Student: The target is the bacterial thiamine biosynthesis protein ThiS: MPTLRINGETRDAPTPLAIDALLVHLGRDPSLPGVAVAVGDRVVPRSLWPTTEVADGDHVEIITASQGG

The starting antibody Fv, numbered sequentially along each chain, is: VH: EVQLVESGGALVQPGRSLRLSCAASGFFSSFINMHWVRQAPGKGLEWVSGIRSAGDRTGYADSVKGRFTISRDNAKNSLYLQVNSLRAEDTALYYCVKPPSIVISSSGDLREIYYWGQGTLVTVSS VL: DIVMTQFPLSLPVTPGEPASISCRSSQSLLDSDGYSFLDWYLQKPGQSPQLLIYLASNRASGVPDRFSGSGSGTDFTLKISRVEAEDVGVYYCMQSREPTTFGQGTRLEIK

Predicted structure:
């Protein structure tokens, strides 16, 4: 099974897949606000999630906005 | 290397049905977006249908809604188009397409990935 | 469906001269992050289409620098700074929102 590093942890993931599909795979709703995604060192804007794919072994950071600053 | 190979095109009478297939080789998953695009002889490109995100979102051109059904079999790395109630205007070369997507390399470089098959010919004639 | 309209439909060009192809969408292709979901393809005779430009202005890998894309929202342009014989074929714009739609095509020919 292909894997990703997500927030520093190795996870099984059916790569390649788009970032919005990855979020769904992880049990998240990609339409909800307050989430930022980076692949490697590059932040991927939300509008590009459906067309930006992650591959086996990619490093993904998923950042959830906390309350207040 | 990724390859898309279409099959199932034939010469058929109006009102008949066909099932078009696309076999994908290389690394594909159930979450890759895939399209069918057709081109009538001597004419332009026409998007026909798309499927994305584990098959839970599908789309169709108005000209084929209600007659065509896109599906995929992830275990076989295959994409299908069931084409029913065929009409003369459906005569075309049908391409299996992976639409452009962005991949980010380990060095942070962006590149695009897309693939087109060579097509399978459907001819609808009396 | 979003209608894509190309101009001109036929474009005879002398080698070495510039060429410009316009594409207009019936609805804005602009997203909330400022990207326009518009791609350009070239279909050379007897071949499957090849991608030239994605997201309105990004040149695909291996595409020569003489090709450039510009525009935003509803009006887009593909420019070829100096046409070469290998550039012959039909150019399509395509909006990549769903449902996806193509322009009618612009046939580029060498005079």
């Amino acid at each position: 099974m292909p894997t990703l590093r997500i927030n520093g942890e190795t996870r099984d993931a059916p790569t390649p897949l788009a970032i919005d599909a990855l979020l769904v795979h992880l049990g998240r709703d990609p339409s909800l606000p307050g989430v930022a995604v980076a692949v490697g060192d590059r932040v991927v804007p939300r509008s590009l999630w459906p067309t930006t794919e992650v591959a086996d072994g990619d490093h993904v950071e998923i950042i959830t906005a906390s309350q207040g600053g | 290397e990724v390859q898309l190979v279409e099959s199932g095109g034939a010469l058929v009478q109006p009102g008949r049905s066909l099932r078009l297939s696309c076999a994908a080789s290389g690394f594909f998953s159930s979450f890759i977006n895939m399209h069918w695009v057709r081109q009538a002889p001597g004419k332009g490109l026409e998007w026909v249908s798309g499927i994305r995100s584990a098959g839970d979102r599908t789309g169709y051109a108005d000209s084929v809604k209600g007659r065509f059904t896109i599906s995929r079999d992830n275990a076989k790395n295959s994409l299908y188009l069931q084409v029913n109630s065929l009409r003369a205007e459906d005569t075309a070369l049908y391409y299996c397409v992976k639409p452009p997507s962005i991949v980010i390399s380990s060095s942070g470089d962006l590149r695009e990935i897309y693939y087109w098959g060579q097509g399978t010919l459907v001819t609808v004639s009396s | 469906d979003i209608v894509m309209t190309q101009f001109p439909l036929s474009l005879p060009v002398t080698p070495g001269e510039p060429a410009s192809i316009s594409c207009r969408s019936s609805q804005s292709l602009l997203d909330s992050d400022g990207y326009s979901f518009l791609d350009w393809y070239l279909q050379k005779p007897g071949q499957s289409p090849q991608l030239l430009i994605y997201l309105a202005s990004n040149r695909a890998s291996g595409v020569p620098d003489r090709f450039s894309g510009s525009g935003s929202g509803t009006d887009f342009t593909l420019k070829i700074s100096r046409v070469e014989a290998e550039d012959v074929g039909v150019y399509y714009c395509m909006q990549s929102r769903e449902p996806t739609t193509f322009g009618q095509g612009t046939r580029l020919e060498i005079k």

Tutor: All structures and binding effects here are computed predictions, not measurements.

Student: What does heavy N33E + P100E do?

Tutor: Heavy N33 hydrogen-bonds to the target's P50 backbone, and heavy P100 grazes target T51. The pair is predicted to diminish binding sharply, leaving no reliable pose. Glutamate cannot donate a hydrogen bond as asparagine does, which may contribute.

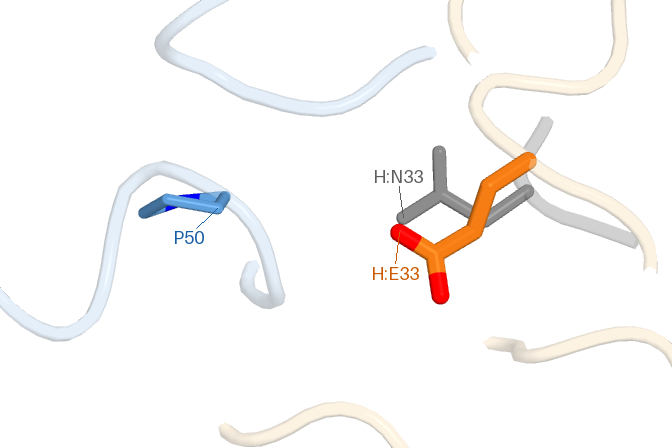
Heavy N33E overlaid on the parent pose near target P50, with the old side chain gray, the new orange and the target blue. Each close-up shows one of several predicted models, with close polar atoms joined by dashes; the text follows the consensus of the predictions, so the two can differ.

Student: And heavy F31Q + I104R + G108S?

Tutor: F31 rests against target P14, L17 and A21, I104 against target V39, R42 and T52, and the G108 backbone hydrogen-bonds to R42. Predicted binding is greatly diminished, with no dependable pose. An arginine beside target R42 could be repelled.

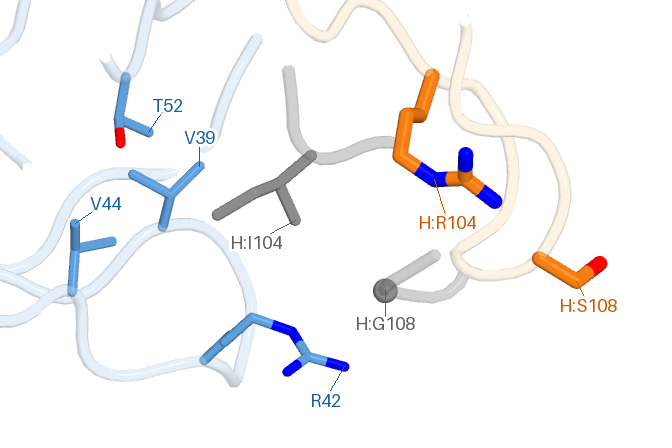
Heavy I104R + G108S overlaid on the parent pose, with target V39, R42 and T52.

Student: What about heavy F31V + I102T + light F37W?

Tutor: Besides F31's patch, this involves heavy I102, which pairs backbones with target T51 and E53 and touches T52, and light F37, against target S47 and L48. It is predicted to diminish binding. Heavy V31 keeps only L17, heavy T102 retains the pairing but loses T52, and light W37 trades S47 for T51. Thinner packing may be responsible.

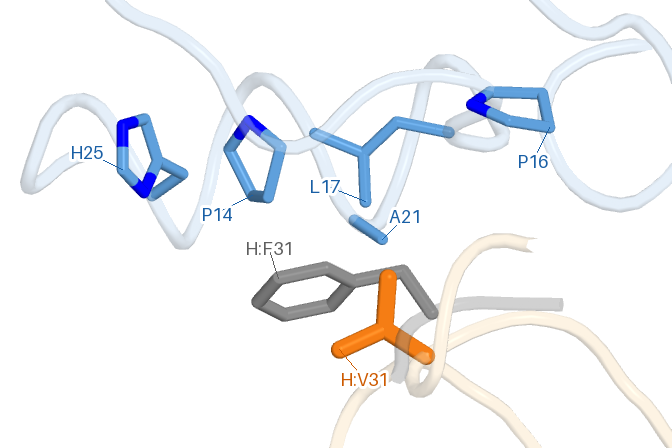
Heavy F31V with target P14, L17 and A21.

Student: Heavy F27L + V103I + light Y35F?

Tutor: Heavy F27 and V103 only brush target P16 and E53, respectively, while light Y35 lies against target P45 and L48. These are predicted to diminish binding. Light F35 keeps both contacts, but heavy I32 loses P16 and heavy N33 its hydrogen bond, so the cost may be indirect.

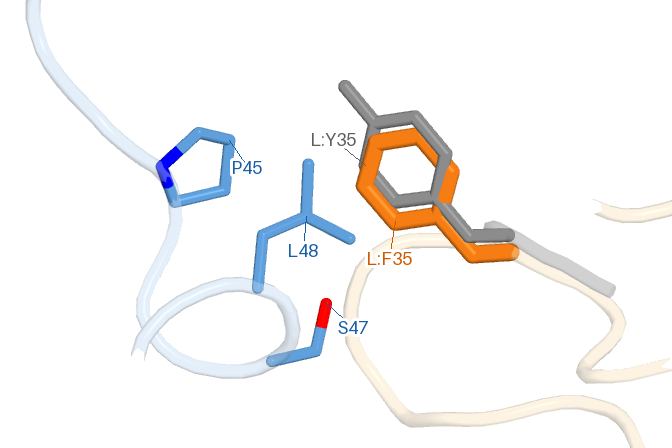
Light Y35F with target P45, S47 and L48.

Student: How does light D31N + Y35H fare?

Tutor: D31 hydrogen-bonds to target S47, beside Y35's patch. Binding is predicted to diminish steeply, and the pose becomes uncertain. Either the lost charge or the smaller, more polar ring could matter.

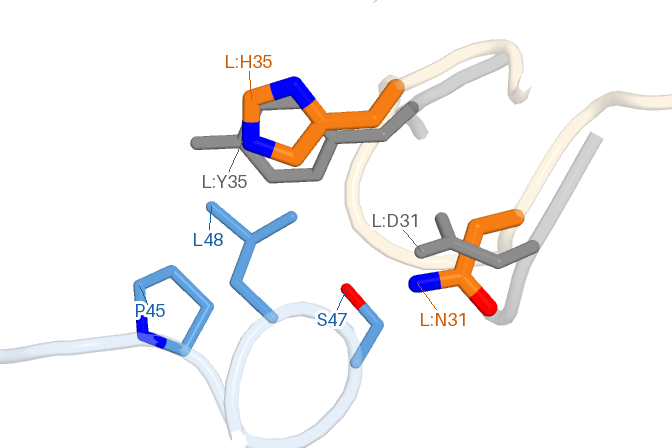
Light D31N + Y35H overlaid on the parent pose, with target P45, S47 and L48.

Student: And heavy I32W + I102L + light Y35S?

Tutor: These positions touch target P16, T52 and the P45/L48 patch, respectively. The variant is predicted to diminish binding severely, with no trustworthy pose. Serine probably cannot cover what tyrosine does, though all three sites change shape.

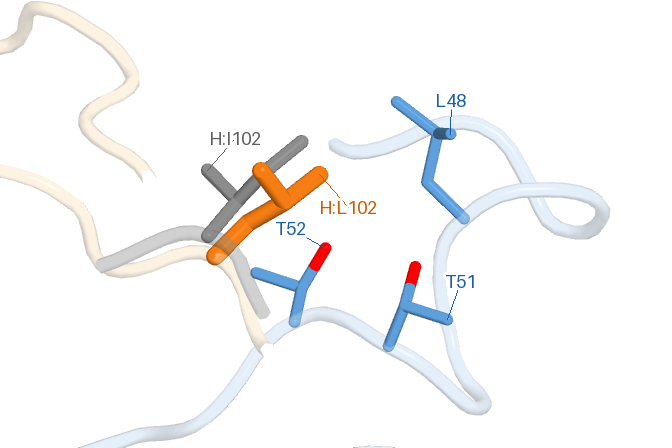
Heavy I102L with target L48, T51 and T52.

Student: What about light D33E?

Tutor: D33 touches target P45 and hydrogen-bonds to both the backbone and side chain of target S47. The substitution is predicted to diminish binding. Glutamate keeps P45 but loses both bonds. The charge is unchanged, so its extra length probably misplaces the carboxylate.

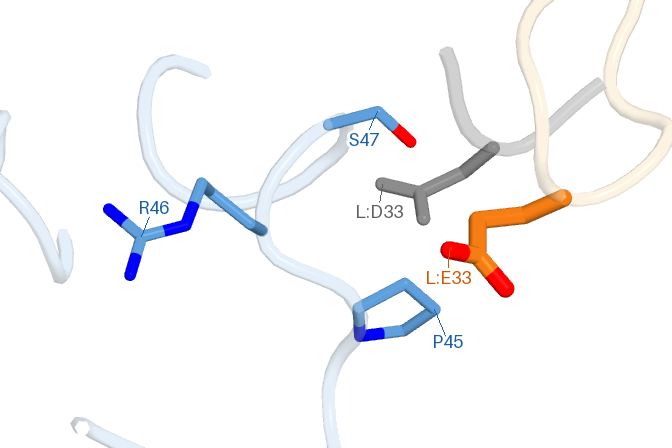
Light D33E with target P45, R46 and S47.

Student: Heavy S29T + N33T + G108L?

Tutor: S29 hydrogen-bonds to the target backbone at P14 and P16, N33 at P50, and G108 bonds to target R42. Modelled binding is greatly diminished, without a settled pose. Threonine may fall short of P50, or leucine may distort a glycine-dependent loop.

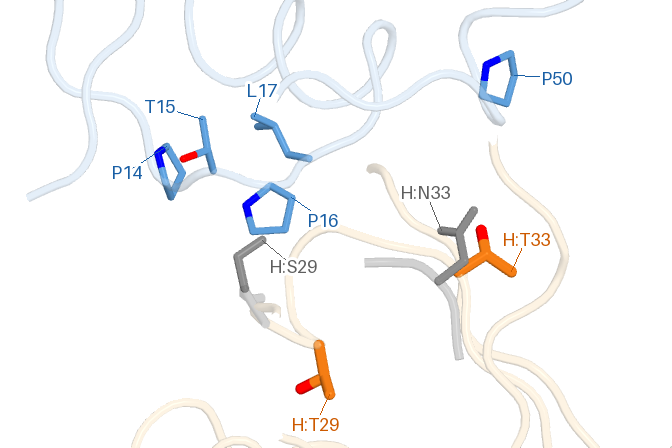
Heavy S29T + N33T overlaid on the parent pose, with target P14, P16 and P50.

Student: What happens with heavy R52N + light D31H + D33S?

Tutor: Heavy R52 forms a salt bridge with target D20, and both light aspartates grip target S47. This is predicted to diminish binding drastically. No reliable pose emerges, plausibly because two polar anchor sites change together.

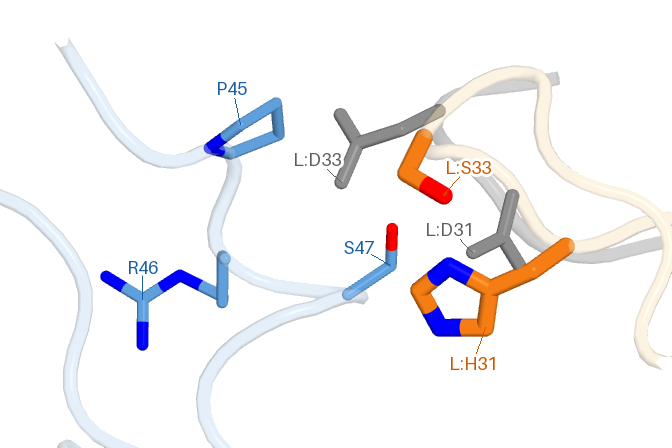
Light D31H + D33S overlaid on the parent pose, with target P45, R46 and S47.

Student: And heavy F31N?

Tutor: It replaces the ring against target P14, L17 and A21. Predicted binding is essentially unchanged, and the parent sequence stays. Asparagine touches P14 and hydrogen-bonds to its backbone, perhaps offsetting the lost packing and heavy S29's lost contacts with P16.

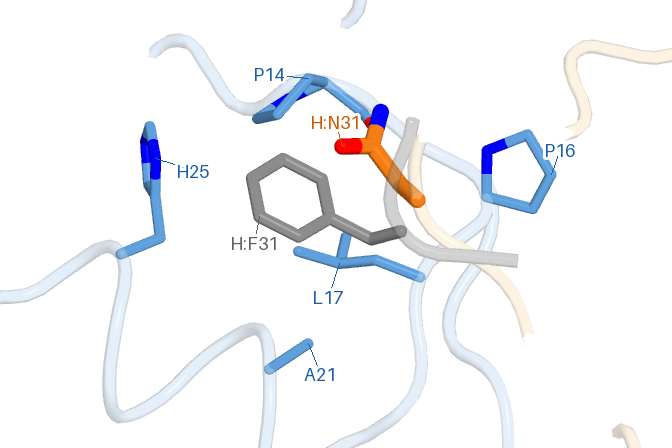
Heavy F31N with target P14, L17 and A21.

Student: Heavy F31D + light Y35G?

Tutor: These remove the rings at the target's P14/L17/A21 and P45/L48 patches. They are predicted to diminish binding heavily, and the pose is uncertain. Aspartate lacks asparagine's hydrogen-bond donor, while glycine offers no side chain, so either could be costly.

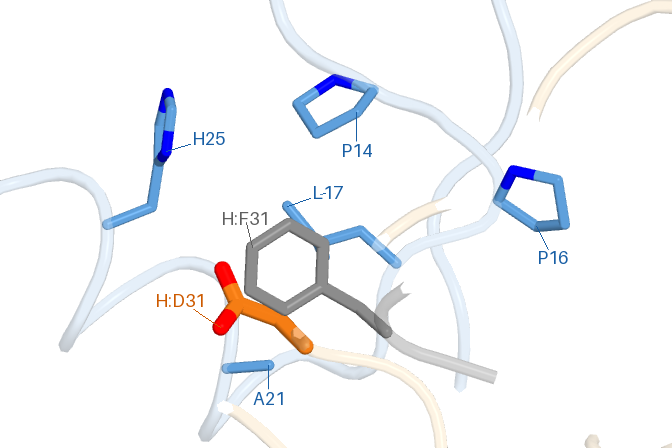
Heavy F31D with target P14, L17 and A21.

Student: What about heavy S53Q + S101G + I104L?

Tutor: S53 grazes target A21, S101 hydrogen-bonds to target E53, and I104 sits against target V39, R42 and T52. Predicted binding diminishes sharply, with no dependable pose to show why.

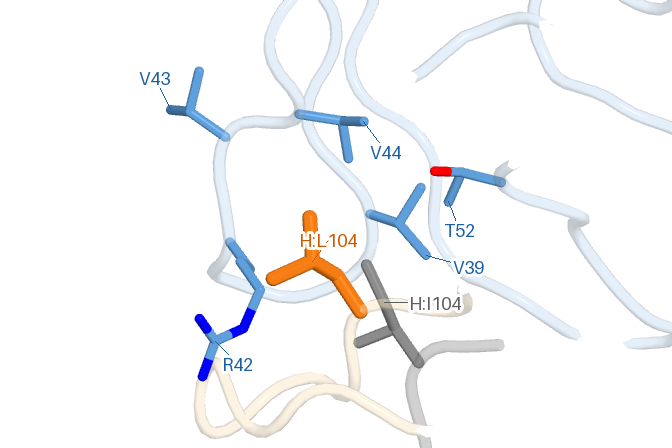
Heavy I104L overlaid on the parent pose, with target V39, R42 and T52.

Student: And heavy S53Q + I104L alone?

Tutor: The same A21 and V39/R42/T52 target sites are involved, with heavy S101 intact. This too is predicted to diminish binding sharply, again without a reliable pose, so the loss does not require S101G. Glutamine's length or leucine's different branching may fit poorly.

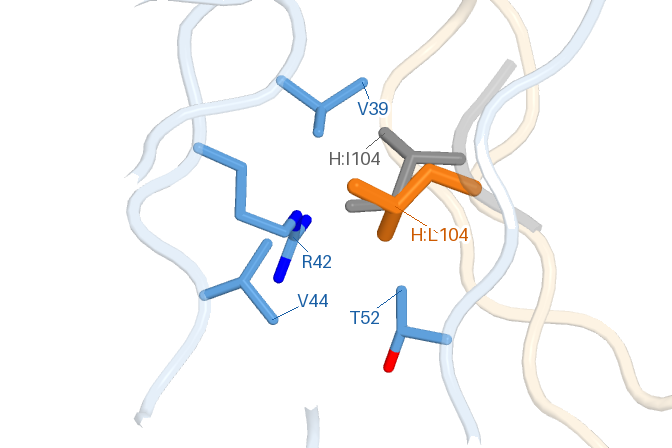
Heavy I104L with target V39, R42 and T52.

Student: How about heavy F31Y + A54L?

Tutor: F31 covers target P14, L17 and A21, whereas A54, in CDR-H2, makes no lasting contact. The pair is predicted to boost binding and becomes the parent sequence. Tyrosine keeps P14 and L17, and leucine reaches D20 and V24 on a target helix. That added packing may outweigh small light-chain losses, though neither substitution is tested alone.

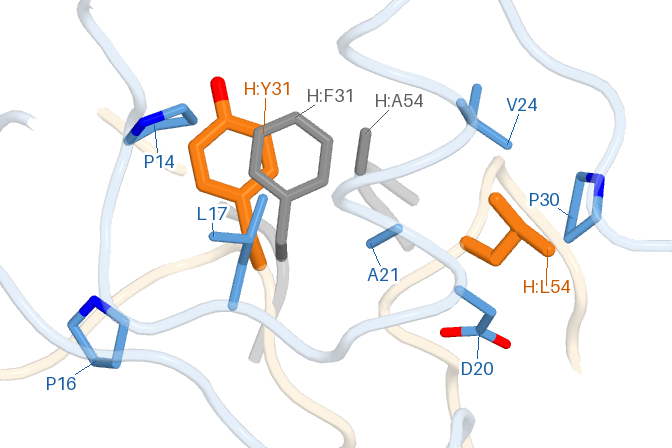
Heavy F31Y + A54L with target P14, L17, D20 and V24.

Student: What does heavy I104A do?

Tutor: In this parent, I104 touches target V39 and R42. Shortening it is predicted to diminish binding. Alanine keeps only V39, and heavy L54 loses target D20. The site seems to need more nonpolar reach than a methyl group provides.

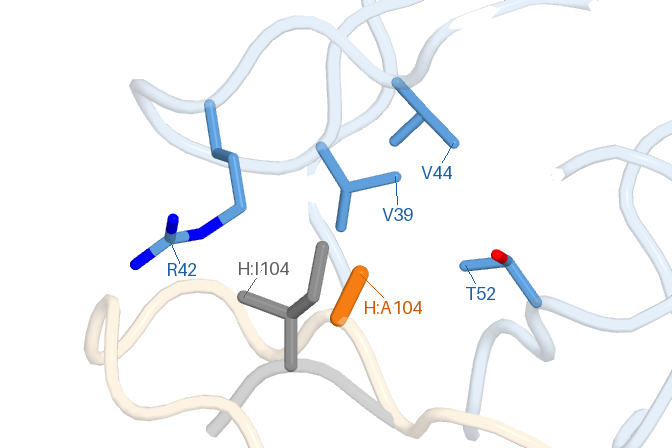
Heavy I104A with target V39, R42 and T52.

Student: And heavy I104W + L110N?

Tutor: Both original residues lean on target R42, and I104 also on V39. The variant is predicted to diminish binding greatly. Yet tryptophan adds target V44, P45, T52 and a backbone bond to E53, and asparagine hydrogen-bonds to R42. Heavy I102 loses T52, hinting at crowding, but the contacts don't explain so large a drop.

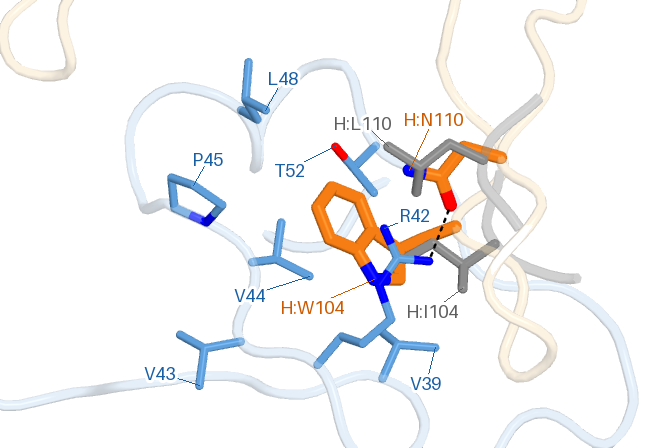
Heavy I104W + L110N with target V39, R42, V44, P45 and T52.

Student: Heavy V103R?

Tutor: V103, in CDR-H3, only skims target E53. Arginine is predicted to boost binding and joins the parent sequence. It lies along target E53 and A55 and forms a salt bridge with D58. A long, positive side chain likely suits this acidic patch, even though heavy S29 loses target P16.

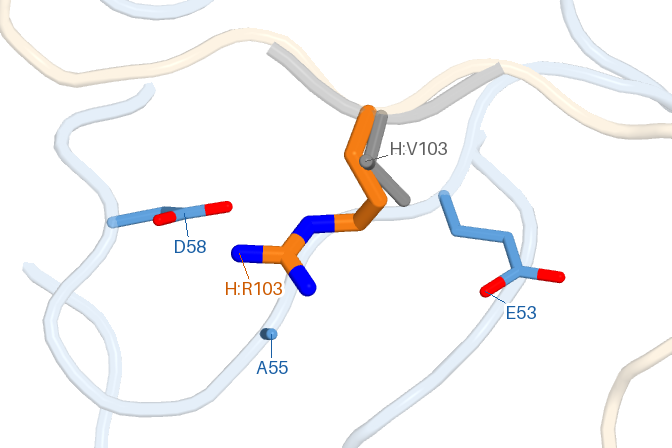
Heavy V103R with target E53, A55 and D58.

Student: What about heavy S101A + E112T + light S36N?

Tutor: Heavy S101 touches target T51 and hydrogen-bonds to E53, while the other two have no stable contact. Together they are predicted to boost binding and are kept. Heavy A101 still touches E53, which now forms a salt bridge with heavy R103; the other two remain out of contact. Freeing E53 or removing a negative charge may help, but the effects cannot be separated.

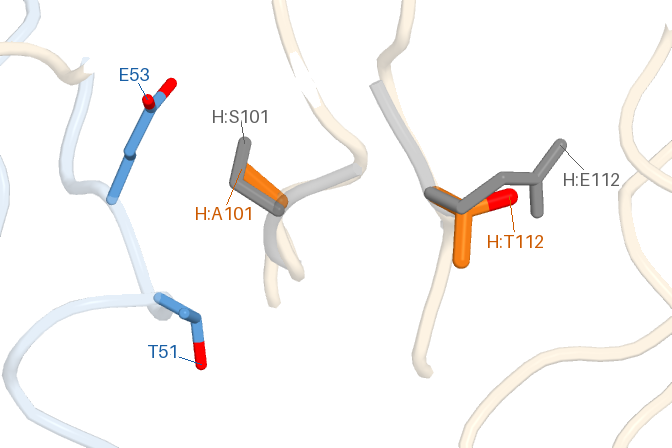
Heavy S101A + E112T with target T51 and E53.

Student: Which design is best overall?

Tutor: This one, carrying heavy F31Y + A54L + S101A + V103R + E112T + light S36N. It is predicted to boost binding greatly over the start, with a confidently modelled interface: VH: EVQLVESGGALVQPGRSLRLSCAASGFFSSYINMHWVRQAPGKGLEWVSGIRSLGDRTGYADSVKGRFTISRDNAKNSLYLQVNSLRAEDTALYYCVKPPAIRISSSGDLRTIYYWGQGTLVTVSS VL: DIVMTQFPLSLPVTPGEPASISCRSSQSLLDSDGYNFLDWYLQKPGQSPQLLIYLASNRASGVPDRFSGSGSGTDFTLKISRVEAEDVGVYYCMQSREPTTFGQGTRLEIK

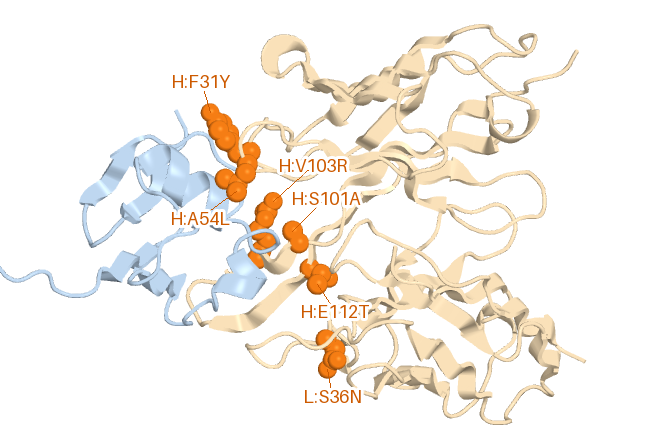
The whole final complex, with the target pale blue, the binder pale orange and changed side chains as orange spheres.

Student: So what does ThiS want from a binder?

Tutor: The predictions favor a CDR-H3 that pairs backbones with target T51 and E53 through heavy I102, with positive heavy K98 and R103 beside E53. Heavy 104 does best as isoleucine against target V39, R42 and T52, with heavy G108 and L110 also holding R42. Heavy Y31 and L54 cover the target's P14/L17 and D20/V24 patches, although asparagine is tolerated at heavy 31. Heavy S29 and N33 supply hydrogen bonds to the target backbone.

On the light chain, they favor short aspartates at 31 and 33 for target S47, and aromatic Y35 and F37 around target L48. Avoid lengthening light D33 or shrinking heavy I104. Enlarging heavy I104 and replacing light Y35 also look risky, though that evidence comes only from combined substitutions.